The target is an HTH hxlR-type domain-containing protein from Secundilactobacillus: MIVTKRDISVGTRVGLELINNKWYALILTNLTDDFSDFMILRKKIRGISTLNLLLAISKLMTLGLITDDDEYAYRLLPAGVAMQNVLNTLHHWGNQQLKGLNQATMR

The starting antibody Fv, numbered sequentially along each chain: VH: EVQLVESGGGLVQPGGSLRLSCAASGFTDDKIGFHWVRQAPGKGLEWVASIFPYIRRTYYADSVKGRFTISADTSKNTAYLQMNSLRAEDTAVYYCARILKVDGKDPLAYWGQGTLVTVSS VL: DIQMTQSPSSLSASVGDRVTITCRASQSIGDSLAWYQQKPGKAPKLLIYSASTLQSGVPSRFSGSRSGTDFTLTISSLQPEDFATYYCQQNMAILLTFGQGTKVEIK

Folding the sequences together gives this model.
Amino acid sequence: MIVTKRDISVGTRVGLELINNKWYALILTNLTDDFSDFMILRKKIRGISTLNLLLAISKLMTLGLITDDDEYAYRLLPAGVAMQNVLNTLHHWGNQQLKGLNQATMR
Amino acid sequence: EVQLVESGGGLVQPGGSLRLSCAASGFTDDKIGFHWVRQAPGKGLEWVASIFPYIRRTYYADSVKGRFTISADTSKNTAYLQMNSLRAEDTAVYYCARILKVDGKDPLAYWGQGTLVTVSS
Amino acid sequence: DIQMTQSPSSLSASVGDRVTITCRASQSIGDSLAWYQQKPGKAPKLLIYSASTLQSGVPSRFSGSRSGTDFTLTISSLQPEDFATYYCQQNMAILLTFGQGTKVEIK
Repeated sequence: MIVTKRDISVGTRVGLELINNKWYALILTNLTDDFSDFMILRKKIRGISTLNLLLAISKLMTLGLITDDDEYAYRLLPAGVAMQNVLNTLHHWGNQQLKGLNQATMR
Repeated sequence: EVQLVESGGGLVQPGGSLRLSCAASGFTDDKIGFHWVRQAPGKGLEWVASIFPYIRRTYYADSVKGRFTISADTSKNTAYLQMNSLRAEDTAVYYCARILKVDGKDPLAYWGQGTLVTVSS
Repeated sequence: DIQMTQSPSSLSASVGDRVTITCRASQSIGDSLAWYQQKPGKAPKLLIYSASTLQSGVPSRFSGSRSGTDFTLTISSLQPEDFATYYCQQNMAILLTFGQGTKVEIK
């Protein structure tokens, strides 16, 4: 099978779809590889309801990005840590673009 | 037009079992959960258990863990509370409640009229 | 667990009185608090959610407010139908908890 260079890879599309969801990105950036309680996580994500947080957590668990302790705490799995690094890289890149734009307009 | 109807209460001896039902009608959102809240005679409200059938998750108060099991039949829009190893302190009116999804908040806006469980020796 | 401490446990008042009921959370819950009214032999009825938002169909004499972890239900001019027991309830955590209740009685 010949893959055309004009298409974004399937892997890239999956990643973009995942990080475009604000709840998924916020959950992934606010967890670590240590267990953190549901309520602590909810306090870090302003405006999320209990139901919406549970729904997003369930999806991220199904995707193999996070896991629970069979109660109320959650942590990143290795794939979740990798995606968090992608999000952190995007954050740093974006801040560098904003810093350059602000310096240009200040002049 | 939204309605919750509990059933299955009655008199049972300590150590016995009872199964409660909560039939829901008029609800259009299949992602909201069912919640059981009980009230002992002359006492306050106590949350007992919750089920979120869409994500297949259940949660229990410490006072009932290992003795009570919450389940749901989504085809009948009905939740169940299987109560085993009943104790006198489980005597209460058992309410079924569900949230109203407004502004992303989760208030328990919908309540049934309750079903009485009496556990006496 | 989040403890909800409600006070007073009971009060006596006359029709037309201003009634204030307080509820204190043992830790920060933001605005994740609801108030319920319950009359003897009946199910609880939602009055206020998100600390201060009046539920549809509830008279405007009911209001709620928050200061930190302290929450207040106010009835500006008590009516005969307002003699009931009132409960606060937090829904910040998955484990829901209620205050002990405040019984409002005829003086």

The site centres on a hydrophobic helical patch of Leu51, Leu54 and Leu55. Met39, Arg42 and Lys43 lie to one side, Asp68 and Tyr72 to the other. Antibody residues carry a VH or VL prefix here, and all others are the target's. Every structure and outcome is a computed prediction, untested by experiment.

The first variant combines VH F52W, VL G30Y and VL N91D. VH Phe52 packs against Leu51 and Leu54, VL Gly30 makes no steady contact, and VL Asn91 has backbone hydrogen bonds with Arg42 and Thr50. Predicted affinity rises, and all three substitutions are carried forward. VH Trp52 also reaches Thr50, VL Tyr30 lies against Lys43 and Arg46 and bonds to the Lys43 backbone, and VL Asp91 keeps only the Arg42 bond. The added aromatic surface probably helps, though the credit cannot be divided here.

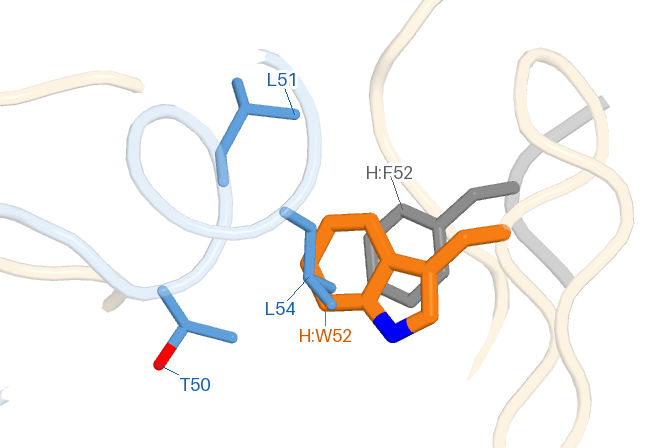
VH F52W beside Thr50, Leu51 and Leu54, with the old side chain gray, the new one orange and target residues blue. Dashes in these pictures mark polar contacts in a single prediction; the description keeps to bonds found in a majority of the models.

Next come VH Y59F, VL A93V and VL L95V. VH Tyr59 and VL Leu95 both contact Tyr72, while VL Ala93 grazes Met39. The variant is far inferior by the score. It has no reliable pose, so the cause cannot be traced.

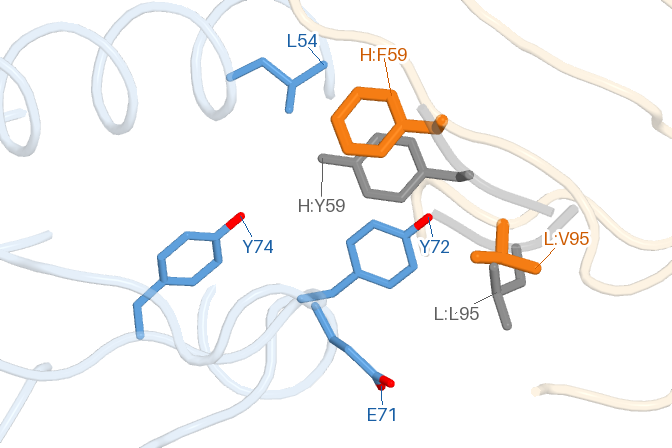
VH Y59F and VL L95V with Leu54, Glu71, Tyr72 and Tyr74.

VH Y54F, VH G104K and VL L95G alter, respectively, a contact with Leu55, a backbone hydrogen bond to Arg42 and packing against Tyr72. Predicted binding is greatly reduced, and the model again cannot place the antibody with confidence. A lysine near Arg42 and the loss of a leucine side chain are both plausible liabilities.

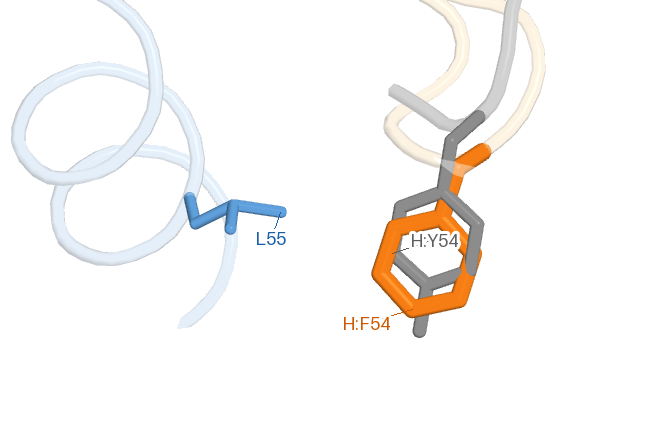
VH Y54F next to Leu55.

VH D106L is tried with VL Y30W and VL I94V. VH Asp106 forms a salt bridge with Arg42 and bonds to the backbone of Thr50 and Leu51. VL Tyr30 covers Lys43 and Arg46, and VL Ile94 touches Phe38, Leu54 and Tyr72. Predicted affinity falls steeply. No dependable pose emerges, but leucine cannot reproduce the aspartate's polar bonds, making it one suspect.

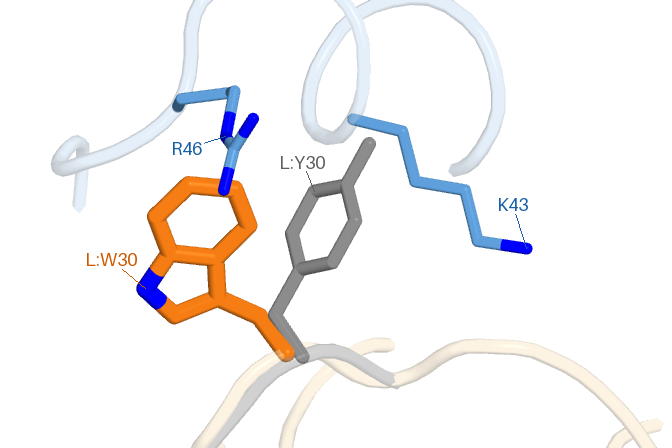
VL Y30W, overlaid on the earlier pose, with Lys43 and Arg46.

On its own, VH Y59W enlarges a ring that rests on Tyr72. The modelled interface deteriorates sharply. The tryptophan keeps Tyr72 and adds Leu54, while the salt bridge from VH Asp106 to Arg42 disappears. The larger ring may be too bulky for this position.

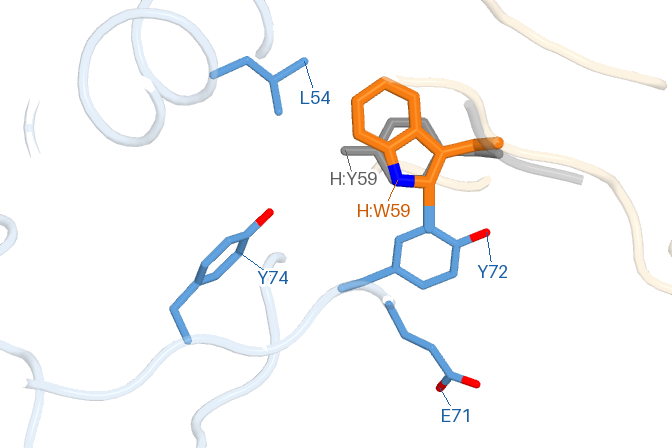
VH Y59W among Leu54, Glu71, Tyr72 and Tyr74.

VH R57Y, VH G104M and VH K105Y replace a salt bridge partner of Asp68, the glycine bonded to Arg42, and a positive charge close to Arg42. This variant scores far below the best design so far. VH Tyr57 hydrogen bonds to Asp68 and Tyr74, VH Met104 keeps the backbone bond and reaches Gly47, and VH Tyr105 makes little contact. Losing the charge pair with Asp68 may outweigh any relief of repulsion.

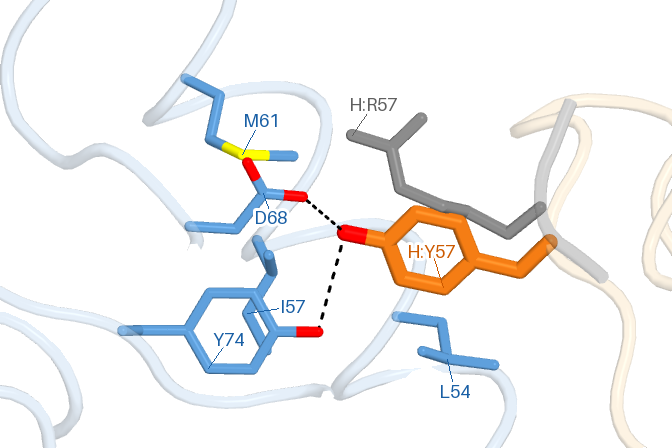
VH R57Y with Leu54, Ile57, Met61, Asp68 and Tyr74 of the target.

VH I55V removes one carbon from a side chain touching Leu54 and Ser58. Predicted binding is improved, and the valine is kept. It holds both contacts and also meets Leu55, so the shorter branch may sit more comfortably against the helix.

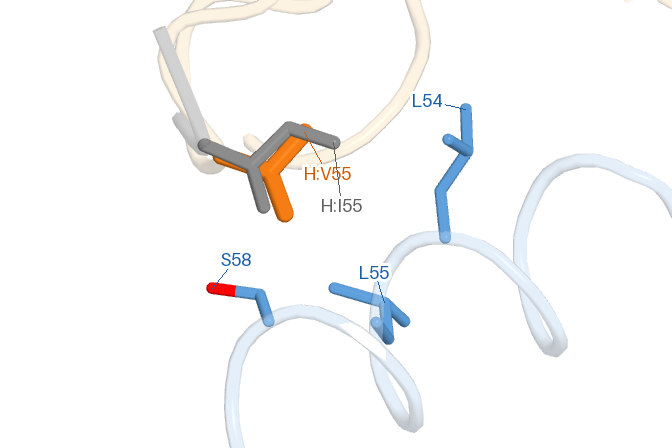
VH I55V against Leu54, Leu55 and Ser58.

The next variant carries VH W52F, VH L100E and VH K101H. VH Trp52 spans Thr50, Leu51 and Leu54, VH Leu100 has no stable contact, and VH Lys101 leans on Leu51. Predicted affinity falls. VH His101 gains a hydrogen bond to Asn52 and VH Glu100 stays unengaged, but VH Phe52 misses Thr50. CDR-H3 also loses bonds to Arg42 and Thr50, which may account for the decline.

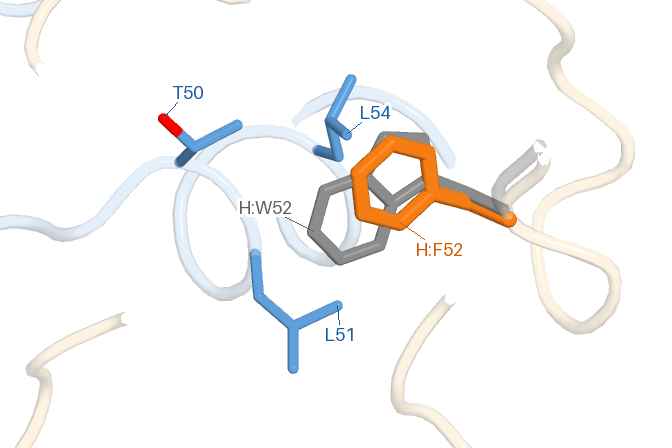
VH W52F with Thr50, Leu51 and Leu54.

VH Y59L, VH G104Q and VL S28Y change the ring on Tyr72 and two residues with backbone bonds to Arg42 and Lys43. The result is inferior by the score. VH Leu59 and VL Tyr28 preserve their contacts, and neighbouring CDR-H2 residues newly engage Glu71 and Tyr72. However, VH Gln104 lets go of Arg42, and VH Trp52 and VH Val55 lose some packing, possibly offsetting those gains.

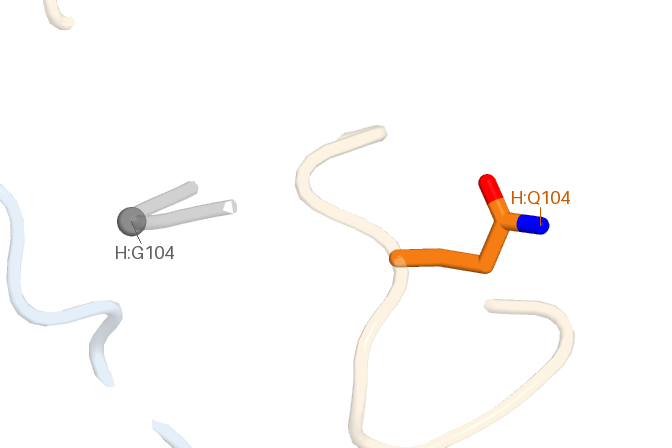
VH G104Q, with the old binder overlaid on the new pose and no target residue near enough to draw.

VH W52F, VH V55I and VL Y30G restore three starting residues, where the current ones touch the leucine patch, Lys43 and Arg46. The modelled interface deteriorates. VH Phe52 loses Thr50 and VL Gly30 has no steady partner, so reduced aromatic coverage is a likely cause. VH Ile55 here touches the same residues as valine, so contacts alone do not explain valine's earlier advantage.

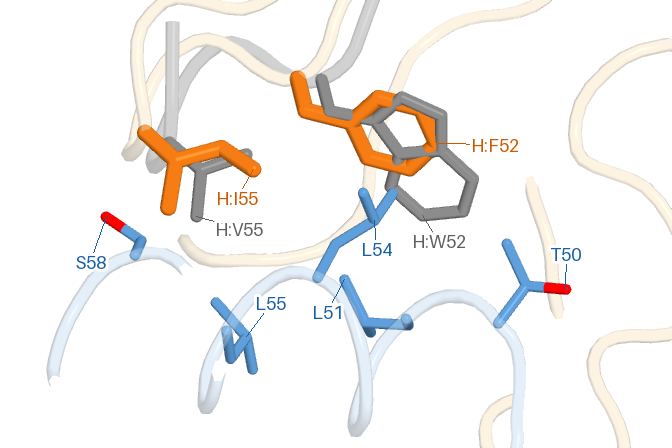
VH V55I and VH W52F beside Thr50, Leu51, Leu54, Leu55 and Ser58.

VH W52F alone then shrinks the ring lying across Thr50, Leu51 and Leu54. Predicted binding is reduced. Phenylalanine keeps the leucines but not Thr50, and VH Asp106 loses its salt bridge and its hydrogen bond to the Thr50 side chain. This isolates a benefit of tryptophan, whose bulk may help seat the neighbouring loop.

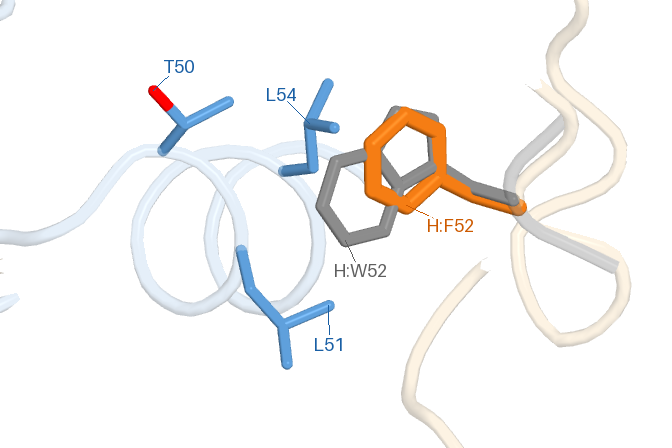
The single substitution VH W52F near Thr50, Leu51 and Leu54.

VH Y59I swaps the ring on Tyr72 for a branched aliphatic side chain. The modelled interface improves, and this becomes the best design so far. Isoleucine retains the contact, VH Arg57 now packs against Tyr72 and bonds to the Glu71 backbone, and the VH Thr58 backbone bonds to Tyr72. A smaller residue seems to let CDR-H2 approach this loop, as it did in the leucine variant. The gain comes even though VH Trp52 loses Thr50 and Leu51 and VH Asp106 loses its salt bridge, so those contacts appear dispensable.

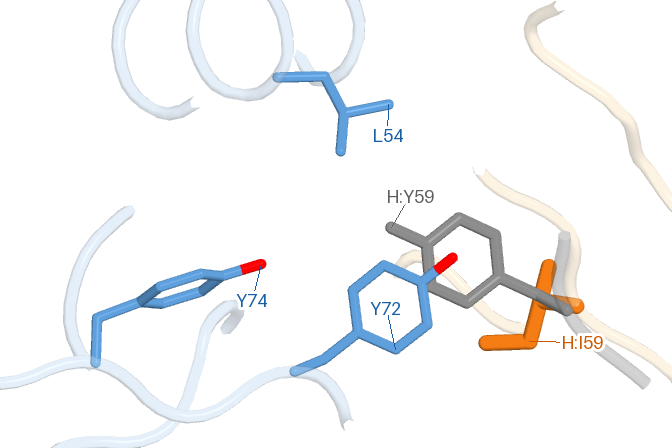
VH Y59I with Leu54, Tyr72 and Tyr74.

VH T58I, VH G104A and VH D106N alter residues hydrogen bonded to Tyr72, Arg42, and the backbone of Thr50 and Leu51, respectively. Predicted affinity falls a long way. VH Ile58 only brushes Tyr72, and neither VH Ala104 nor VH Asn106 holds a steady contact. Aspartate's charge may suit those backbone amides better than a neutral side chain does, although three anchors are lost together.

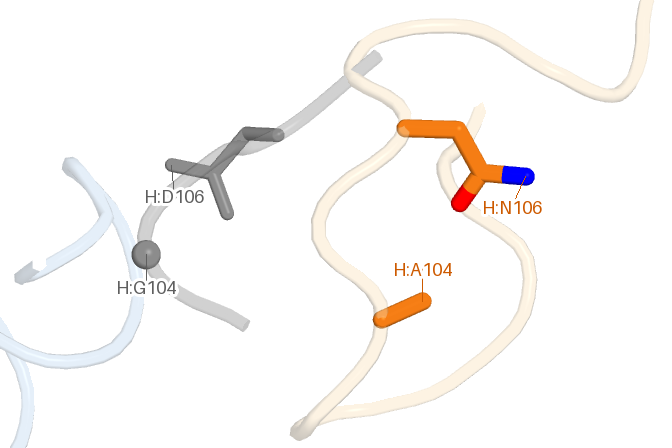
VH D106N and VH G104A, with the old binder overlaid on the new pose and no target residue within drawing range.

VL A93V, by itself, enlarges a residue that just grazes Met39 and Arg42. Predicted binding is much reduced. Valine packs against Met39, but VL Ile2 and VL Met92 lose that same residue, and VL Tyr30 loses its bond to Lys43. The added bulk appears to displace its neighbours.

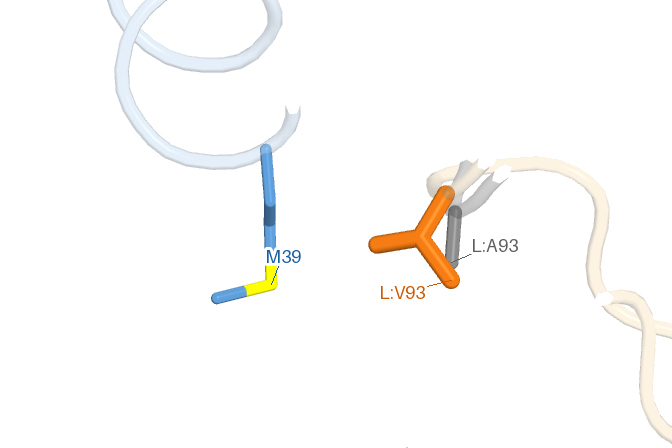
VL A93V beside Met39.

VH I32M, VH Y54I and VH G104L change a marginal contact with Leu51, packing against Leu55 and the backbone bond to Arg42. This variant is inferior by the score. VH Ile54 keeps Leu55, VH Met32 has no steady contact, and VH Leu104 merely skims Ser49 and Thr50. CDR-H3 appears to shift, since VH Lys101 leaves Leu51 and VH Asp106 loses its bond to the Thr50 backbone.

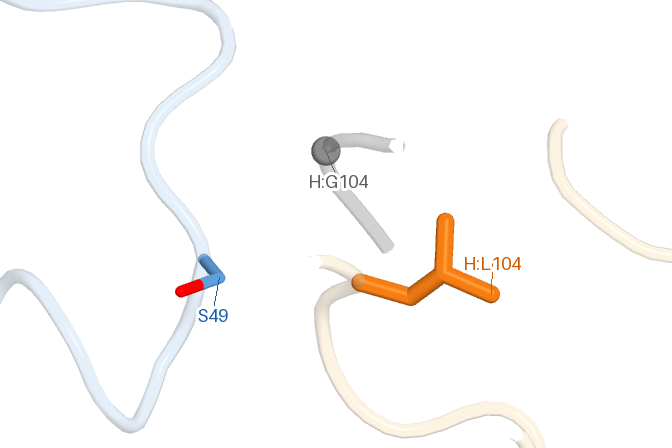
VH G104L near Ser49, with the old binder overlaid on the new pose.

VL A93F puts a ring where alanine lightly touches Met39 and Arg42. The modelled interface deteriorates severely. Phenylalanine reaches Met39 and Lys43, but VL Ile2 loses Met39, and the backbone bonds from VL Ser28 to Lys43 and from VH Gly104 to Arg42 vanish. As with valine, crowding is the likely explanation.

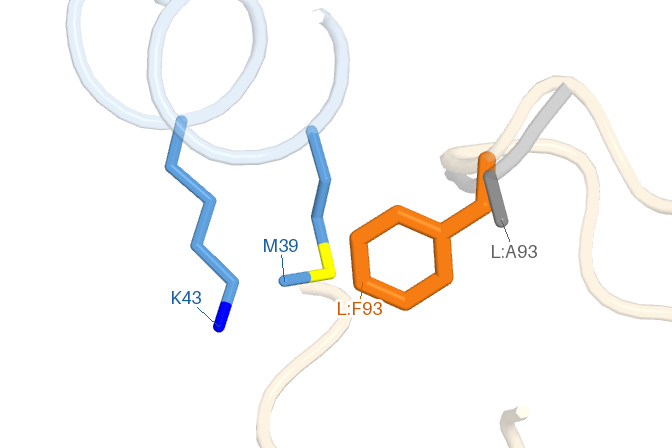
VL A93F with Met39 and Lys43.

The best design overall carries VH F52W, I55V and Y59I with VL G30Y and N91D. Its interface is confidently modelled, and it is far superior to the start by the score: VH: EVQLVESGGGLVQPGGSLRLSCAASGFTDDKIGFHWVRQAPGKGLEWVASIWPYVRRTIYADSVKGRFTISADTSKNTAYLQMNSLRAEDTAVYYCARILKVDGKDPLAYWGQGTLVTVSS VL: DIQMTQSPSSLSASVGDRVTITCRASQSIYDSLAWYQQKPGKAPKLLIYSASTLQSGVPSRFSGSRSGTDFTLTISSLQPEDFATYYCQQDMAILLTFGQGTKVEIK

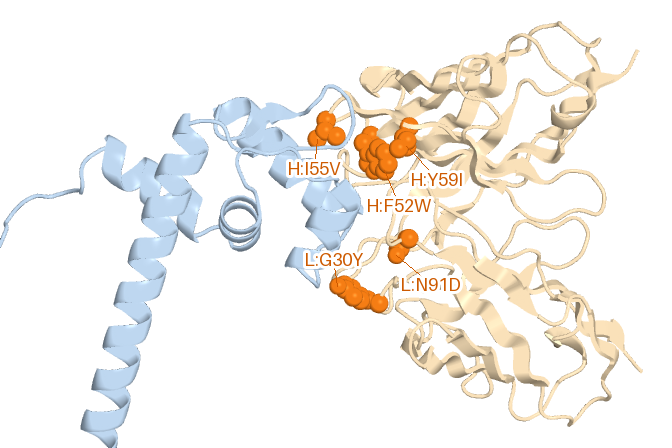
The final complex, with the target pale blue, the binder pale orange and side chains that differ from the start as orange spheres.

Against this target, the predictions favor hydrophobic side chains of well-matched size around Leu54, Leu55 and Tyr72: a large tryptophan at VH 52, a compact valine at VH 55, and isoleucine in preference to tyrosine or tryptophan at VH 59. Single substitutions support each of these choices. Around Met39, Arg42 and Lys43, they favor a small alanine at VL 93, leaving room for VL Met92 and VL Ile2 to pack.

Evidence from combined substitutions is less certain. It supports VL Tyr30 across Lys43 and Arg46, VH Arg57 opposite Asp68, VH Asp106 at the backbone of Thr50 and Leu51, VH Gly104 beside Arg42, and keeping VL Ile94 and VL Leu95. The main thing to avoid is bulk that gains a contact while apparently dislodging established ones.